Substitutions in a minibinder against a Nocardia Clp protease N-terminal domain-containing protein

Target sequence: MWDRIAKSTRLGAVLDAALREAAQQGAGRVGTDHLLLGLLNEPGSVPARALAVTTGQARTALDLLDHTALAALGLDLDLHAIPAPSLRPGRMPLSRNGVTSNAWTALRRAVDATGIKTRHQAPNHLLRALLSLQPPDPANQLLTQLGIDPATTLERLTELENRYPSGQLPADAGT

Starting minibinder, 68 residues: SDPLRDIVRKLIEEKIAELEKELAETGLGAIKRRAEIEQKLSDLRTLKVAIEDWTPALLYRKVEAVQN

A model of the two together, with the target as the first chain:
């Protein structure tokens, strides 16, 4: 599978961006939420235009989700009494164990749906797989926080895919 | 083992149980209150999954930020 991702320069670029997002956030594995951020790394791409949010908006939404959920616990812990972690956020290994099970499945579906003649559309198939995920999956929760409806986004993805078979919108396409 | 993670996991589980009980006790006509509880449950269930993939450093920073 990793060899097919590397040969698909578009899907490889998405995974590289997702790895960077996971590392910057200190995550132990690449999740489906980081894959969504990876899709947004190419703002002129069909998946990015279907999602219609920026990477910055998605990062802010991730931070807010975690903050809001933790705040609901009413934490009042003495953090000085708990051993402080000694490890900095490190590089994530590129391996099966370096991605979550749902992220692996989504990548597998994207690869399996991509033919030799349609390899530019591999990121579209990744977005389609991510849109099918259900709560409590991190990609689904991120979409909800961003106000993105999966069904509507799937319809827009299909429309853009048909209109722009190269997987990219012209620079003058606007909204 | 990460002792902060064990503490937070237990607190998440306890809060979910508390909210599930509150939801069961809340009348069906209390539309806003029920929606508020259901949103909190959704957020906590996602958090419960997410903390298992966070590094100890990330978990520590997020807890610190919320308490400050």
């Amino acid at each position: 599978m990793w060899d097919r991702i590397a040969k698909s320069t578009r899907l490889g670029a998405v995974l590289d961006a997702a790895l960077r997002e996971a590392a910057q956030q200190g995550a132990g594995r690449v999740g489906t939420d980081h894959l969504l951020l990876g899709l947004l790394n190419e703002p002129g791409s069909v998946p990015a235009r279907a999602l219609a949010v920026t990477t910055g908006q998605a990062r802010t939404a991730l931070d807010l989700l975690d903050h809001t959920a933790l705040a609901a616990l009413g934490l009042d812990l003495d953090l000085h009494a708990i051993p402080a972690p000694s490890l900095r956020p490190g590089r994530m290994p590129l391996s099966r164990n370096g991605v979550t099970s749902n992220a692996w499945t989504a990548l597998r579906r994207a690869v399996d749906a991509t033919g030799i003649k349609t390899r530019h559309q591999a990121p579209n198939h990744l977005l389609r797989a991510l849109l099918s995920l259900q709560p409590p999956d991190p990609a689904n929760q991120l979409l909800t926080q961003l106000g993105i409806d999966p069904a509507t986004t799937l319809e827009r993805l299909t429309e853009l895919e048909n209109r722009y078979p190269s997987g990219q919108l012209p620079a003058d396409a606007g909204t | 083992s990460d002792p902060l993670r064990d503490i937070v996991r237990k607190l998440i589980e306890e809060k979910i149980a508390e909210l599930e009980k509150e939801l069961a006790e809340t009348g069906l006509g209390a539309i806003k209150r029920r929606a508020e509880i259901e949103q909190k449950l959704s957020d906590l269930r996602t958090l419960k999954v997410a903390i298992e993939d966070w590094t100890p450093a990330l978990l520590y920073r997020k807890v610190e930020a919320v308490q400050n």

The site on this Nocardia protein centred on a helix bearing Asp66, Ala69, Leu70 and Leu73 and on the largely nonpolar stretch that followed, from Leu75 to Pro85. It extended to the target's Gly26 to Arg29 loop and to the surface around Gln141. All three binder helices contributed, as did the loop between helices 2 and 3. All structures were computed, and the effect of each substitution was inferred from those predictions rather than measured.

1. Engineered into the starting design, L11Q preserved predicted binding to the target. Leu11, in binder helix 1, had only grazed target Leu73 and Leu75, whereas Gln11 rested against Leu75. The methylene groups of glutamine can lie on a nonpolar surface while the amide stays solvated, which may explain why a polar residue was tolerated. The starting sequence remained the working design.

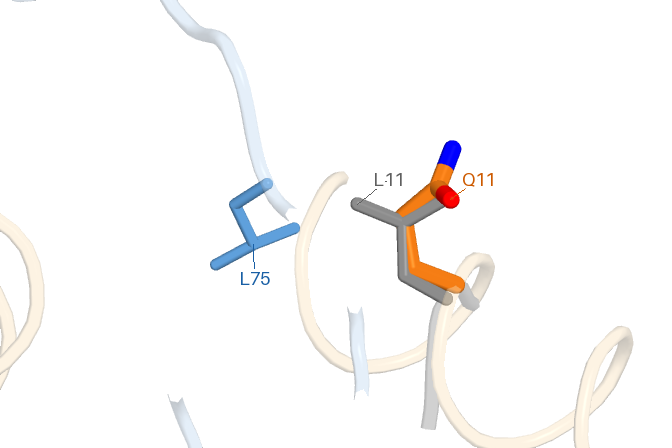
The L11Q substitution beside target Leu75, with the old side chain in gray, the new one in orange and the target in blue. Dashes in these pictures mark polar contacts in a single prediction; the description keeps to bonds found in a majority of the models.

2. Edited by L4M, L11F and Y60Q, the binder was predicted to hold the target about as strongly as the working design did. In helix 1, Met4 kept the contact with target Ile82 but lost Leu79, while Phe11 settled onto target Leu73 and Leu75. In helix 3, Tyr60 had hydrogen-bonded to the backbone of target Leu79 and lain against Leu79, Ala84 and Pro85; Gln60 made no consistent contact. Elsewhere, the binder's N terminus engaged target Pro85 and Ser86, while binder Leu44 and Val63 lost some packing. Gains and losses may have cancelled, and none of the substitutions was kept.

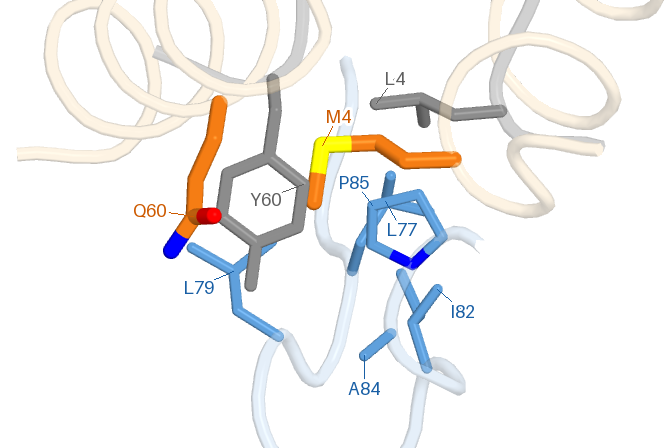
L4M and Y60Q with target Leu77, Leu79, Ile82, Ala84 and Pro85.

3. After T55W, predicted affinity stood far below that of the working design. Thr55, in the loop before binder helix 3, had fitted closely against target Gly26 and hydrogen-bonded to its backbone through both main chain and side chain. The variant could not be placed reliably on the target, so its contacts were unknown. Tryptophan lacks the hydroxyl and was probably too bulky for so close an approach. Thr55 was retained.

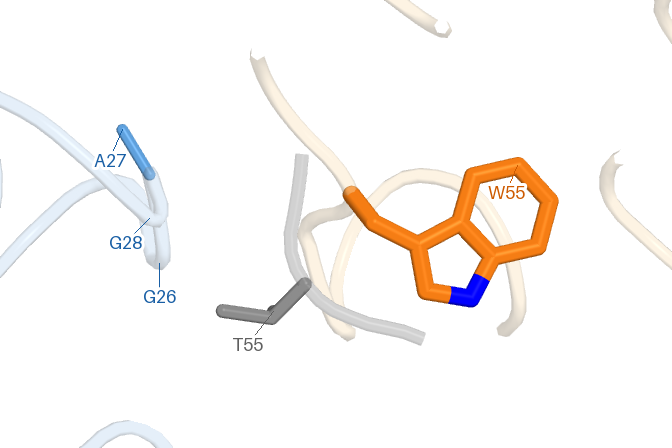
T55W, overlaid on the earlier design's pose, with target Gly26, Ala27 and Gly28.

4. Introduced together into the working design, D43P, V63A and V66F greatly loosened modelled binding. In helix 2, Pro43 met target Ala69, which Asp43 had only brushed. In helix 3, Ala63 kept target Leu79 but lost Leu75, while Phe66 added Leu75 to the valine's contacts with target His67, Leu70 and Ala71. Binder Leu47 and Trp54 both came away from target Leu70. Proline may have distorted helix 2, or the phenyl ring may have displaced its neighbours, but the effects could not be separated. The design was set aside.

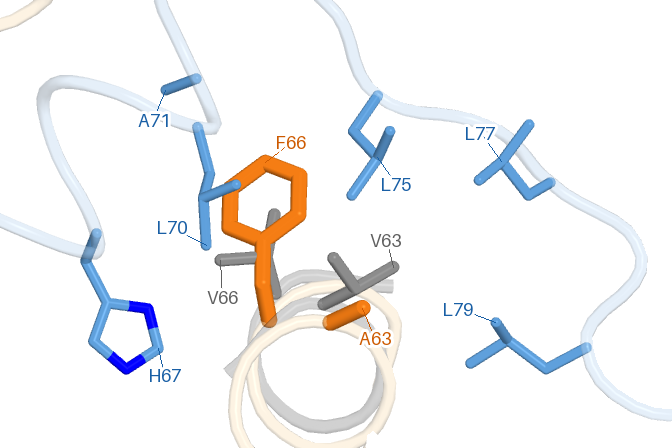
V66F and V63A with target His67, Leu70, Ala71, Leu75, Leu77 and Leu79.

5. With E64P, the binder was expected to bind much less strongly. Glu64 had leaned on target Leu79, and no dependable bound arrangement emerged for the variant. Proline has no backbone amide hydrogen and fits poorly within a helix. It therefore probably disrupted the end of helix 3, which also presented binder Val63, Val66 and Gln67 to the target. The working design was unchanged.

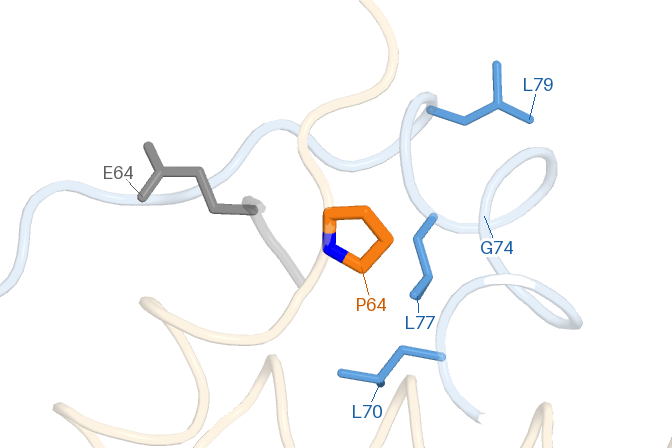
E64P with target Leu70, Gly74, Leu77 and Leu79.

6. After L11Q, S42A and Y60R, computed affinity stood above that of the working design. Gln11 again rested on target Leu75, and Ala42, in helix 2, gave up the serine's hydrogen bond to target Gln141. Arg60 lost the tyrosine's packing against target Leu79 and Pro85 but kept Ala84, and extended its hydrogen bonding from the backbone of Leu79 to those of Ile82 and Pro83 as well. Binder Asp2 now met target Pro85. A guanidinium group suits the exposed carbonyls of a loop, and L11Q alone had been neutral, so Arg60 was a plausible contributor, although it was never tested alone. All three substitutions were carried forward.

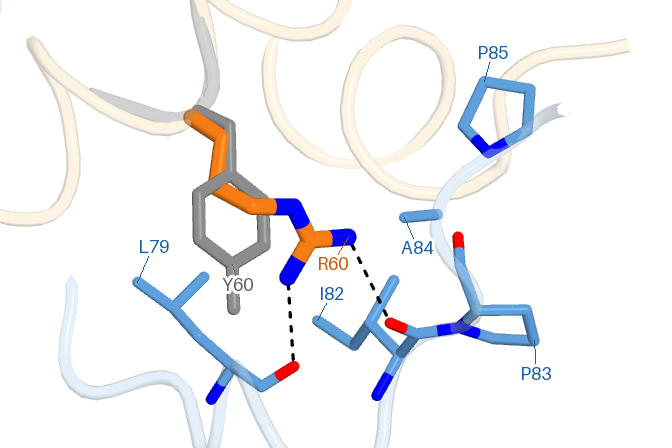
Y60R with target Leu79, Ile82, Pro83, Ala84 and Pro85.

7. Built into the new working design, K15L and D43G tightened predicted binding. In helix 1, Lys15 had contacted target Leu73, whereas Leu15 covered both Ala72 and Leu73. In helix 2, Asp43 had skimmed target Leu65, Ala69 and Gln141, and Gly43 remained in marginal contact with Ala69 and Gln141. Each substitution removed a charge from beside a nonpolar face of the target helix, which may have made that face easier to bury. Their shares of the gain were unresolved, and both were kept.

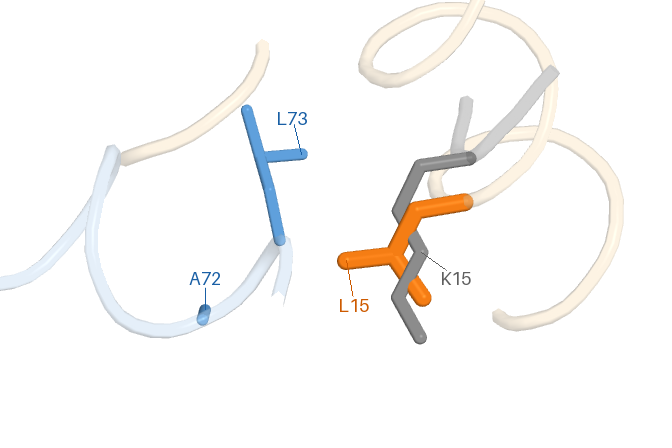
K15L with target Ala72 and Leu73.

8. Edited by K40T, the binder was predicted to bind more strongly. Lys40, in helix 2, had made no persistent contact, and Thr40 only just reached target Ala72. So small a change in contacts did not explain the gain, although a short, uncharged side chain may have been better suited to this nonpolar edge. Thr40 entered the working design.

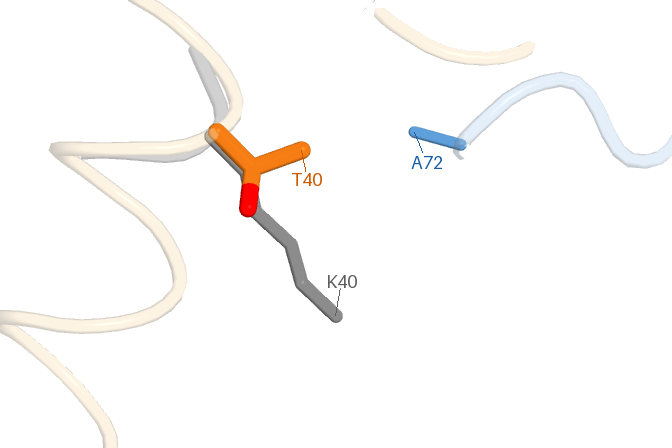
K40T with target Ala72.

9. After L47A, modelled affinity fell below that of the working design. Leu47, in helix 2, had been seated on target Ala69 and Leu70, whereas Ala47 scarcely reached Ala69. Binder Leu44 also lost target Leu73, and binder Val49 lost target Pro138. New packing by binder Gln11 and Thr55 did not compensate. Shortening the side chain probably left a gap in the hydrophobic centre of the interface, and the leucine was retained.

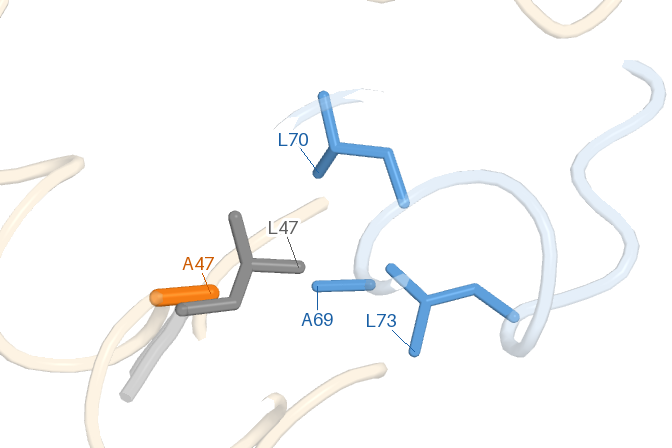
L47A with target Ala69, Leu70 and Leu73.

10. Engineered into the working design, A50K strengthened computed binding. Ala50, in helix 2, had no stable partner on the target. Lys50 formed salt bridges with target Asp33 and Asp66 and lay against Pro138. Lysine appeared to suit this position in both length and charge, its hydrocarbon stem passing the proline to place an amine between the carboxylates. The substitution was carried forward.

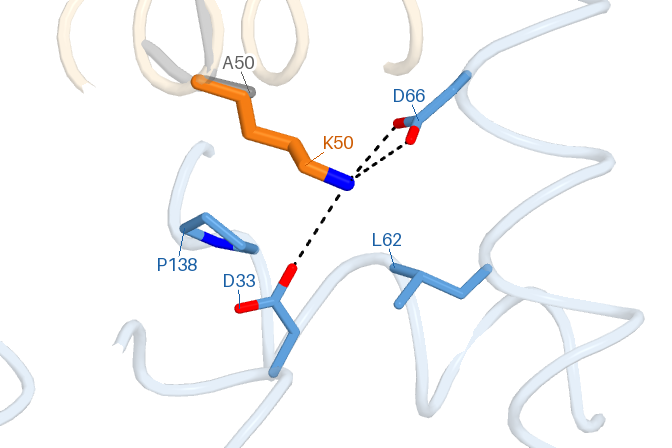
A50K with target Asp33, Leu62, Asp66 and Pro138.

11. With E64A and Q67M, both in helix 3, the binder was expected to bind about as strongly as before. Ala64 kept only a trace of the glutamate's contact with target Leu79. Met67 still lay against target Asp76 and Leu77, but lacked the glutamine's hydrogen bonds to their backbone and its contact with Leu75. Binder Lys62 also lost target Leu70. These interactions seemed to add little on balance, and the tolerance of helix-compatible alanine suggested that E64P had acted through the backbone. Neither substitution was adopted.

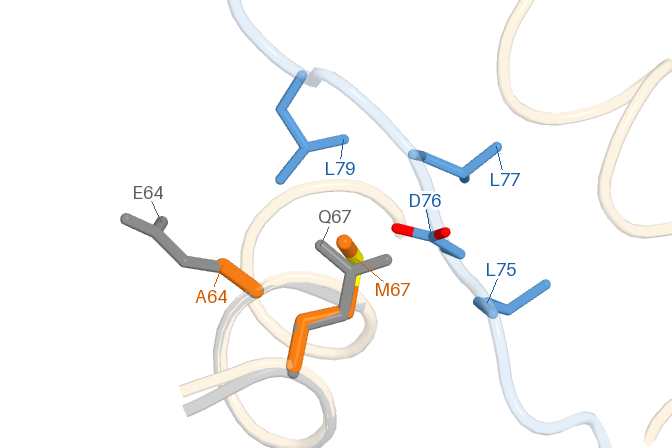
Q67M and E64A with target Leu75, Asp76, Leu77 and Leu79.

12. After V8Y, I12Q and R45W, predicted affinity was lower than that of the working design. In helix 1, Tyr8 pressed against target Leu70, Leu73, Leu75 and Leu77, where Val8 had made only glancing contacts, and Gln12 met target Leu73 as Ile12 had. In helix 2, Trp45 lay on target Pro136, which Arg45 had hardly reached. However, binder Leu15, Val49 and Val63 lost target Ala72, Pro136 and Leu75, respectively. The aromatic rings may have crowded out existing packing, or the polar Gln12 may have been costly to bury. No single cause was isolated, and the design was dropped.

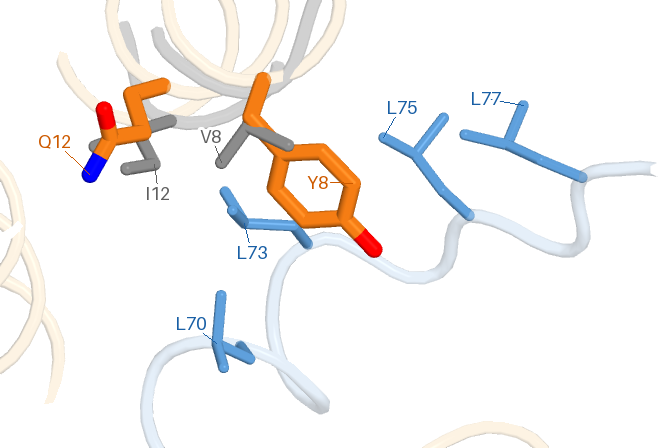
V8Y and I12Q with target Leu70, Leu73, Leu75 and Leu77.

13. Placed in the working design, L44Y weakened modelled binding. Leu44, in helix 2, had rested on target Leu73. Tyr44 kept that contact, packed against target Ala72 and hydrogen-bonded to its backbone. Binder Gln11, Arg45 and Leu47 also gained contacts, while binder Leu15 lost target Ala72 and binder Val49 lost target Pro136. The contacts gave no clear account of the decline, although the ring may have competed with Leu15 for space. Leu44 was retained.

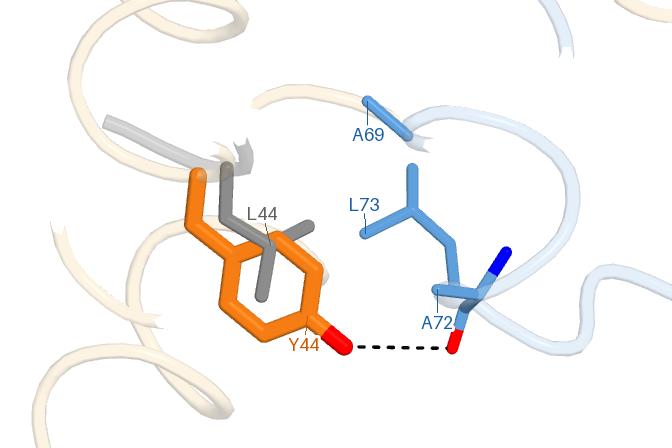
L44Y with target Ala69, Ala72 and Leu73.

14. Edited by L47W, the binder was predicted to bind far less strongly. Trp47 kept the leucine's contacts with target Ala69 and Leu70 and reached Asp66, while binder Val49 lost target Pro136. The indole may have been too large to let the helices seat properly, or may have shielded the charged Asp66 from water. Together with L47A, this suggested a need for a nonpolar side chain of intermediate size. The working design kept Leu47.

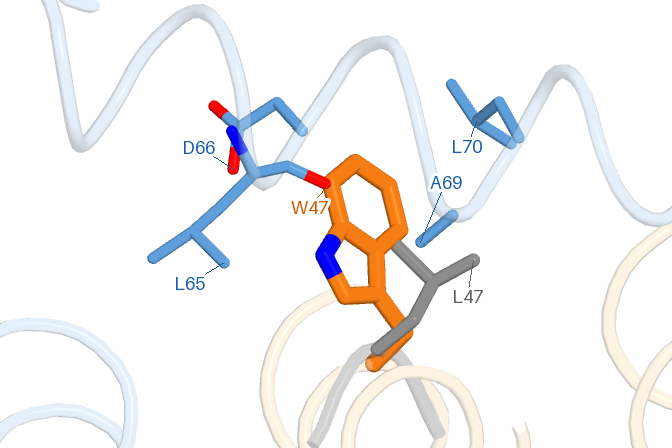
L47W with target Leu65, Asp66, Ala69 and Leu70.

15. After Q67N, computed affinity stood about level with that of the working design. At the end of helix 3, the shorter Asn67 preserved the packing and backbone hydrogen bonds with target Asp76 and Leu77 but no longer lay on Leu75. Binder Asn68 gained a main-chain hydrogen bond to target Leu75 and a contact with Asp76, and binder Thr55 packed against target Gly26. As with Met67, this end of the binder appeared permissive. The substitution was not kept.

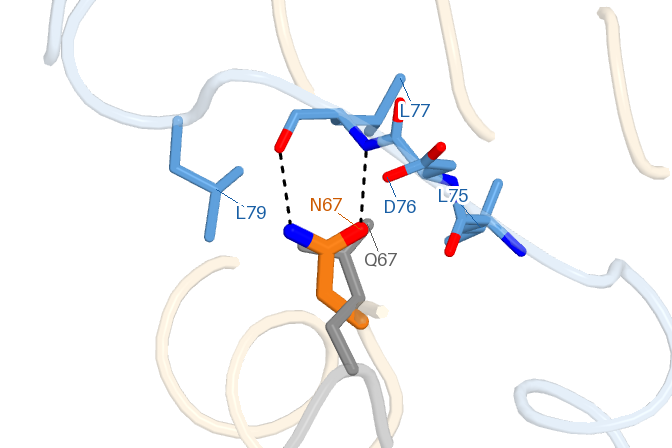
Q67N with target Leu75, Asp76, Leu77 and Leu79.

The best design overall was design 10, which carried L11Q, K15L, K40T, S42A, D43G, A50K and Y60R. It was predicted to bind far more strongly than the starting design, and its interface was modelled with confidence.

Final sequence: SDPLRDIVRKQIEELIAELEKELAETGLGAIKRRAEIEQTLAGLRTLKVKIEDWTPALLRRKVEAVQN

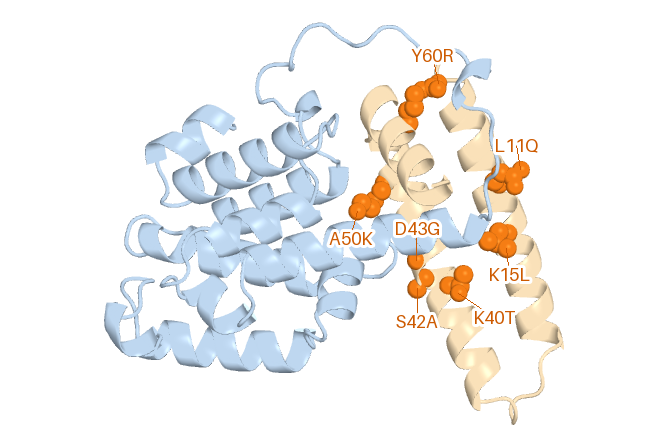
The whole final complex, with the target in pale blue, the binder in pale orange and the side chains that differ from the start as orange spheres.

The predictions favoured a binder that covered the target's nonpolar surface from Ala69 to Leu79 mainly with medium-sized aliphatic side chains. Leucine was preferred at binder positions 44 and 47, with Ile12, Leu15, Trp54, Val63 and Val66 adding to the cover. Around this centre, the favoured binder residues were polar: Lys50 between target Asp33 and Asp66, a small hydrogen-bonding Thr55 against target Gly26, and Arg60 along the target backbone from Leu79 to Pro83. Leu15 and Arg60 were supported only in combination with other substitutions. Binder Asp53 and Lys62 formed salt bridges with target Arg29 and Asp66, respectively, but were not varied. Threonine was preferred to lysine at binder position 40, while positions 11 and 67 accepted several side chains.

The predictions disfavoured alanine or tryptophan at binder position 47, tyrosine at 44, tryptophan at 55, and designs with a new proline inside a contacting helix. Larger side chains often added contacts without improving predicted binding, which suggested that matching the size and chemistry of each patch mattered more than touching more of the target.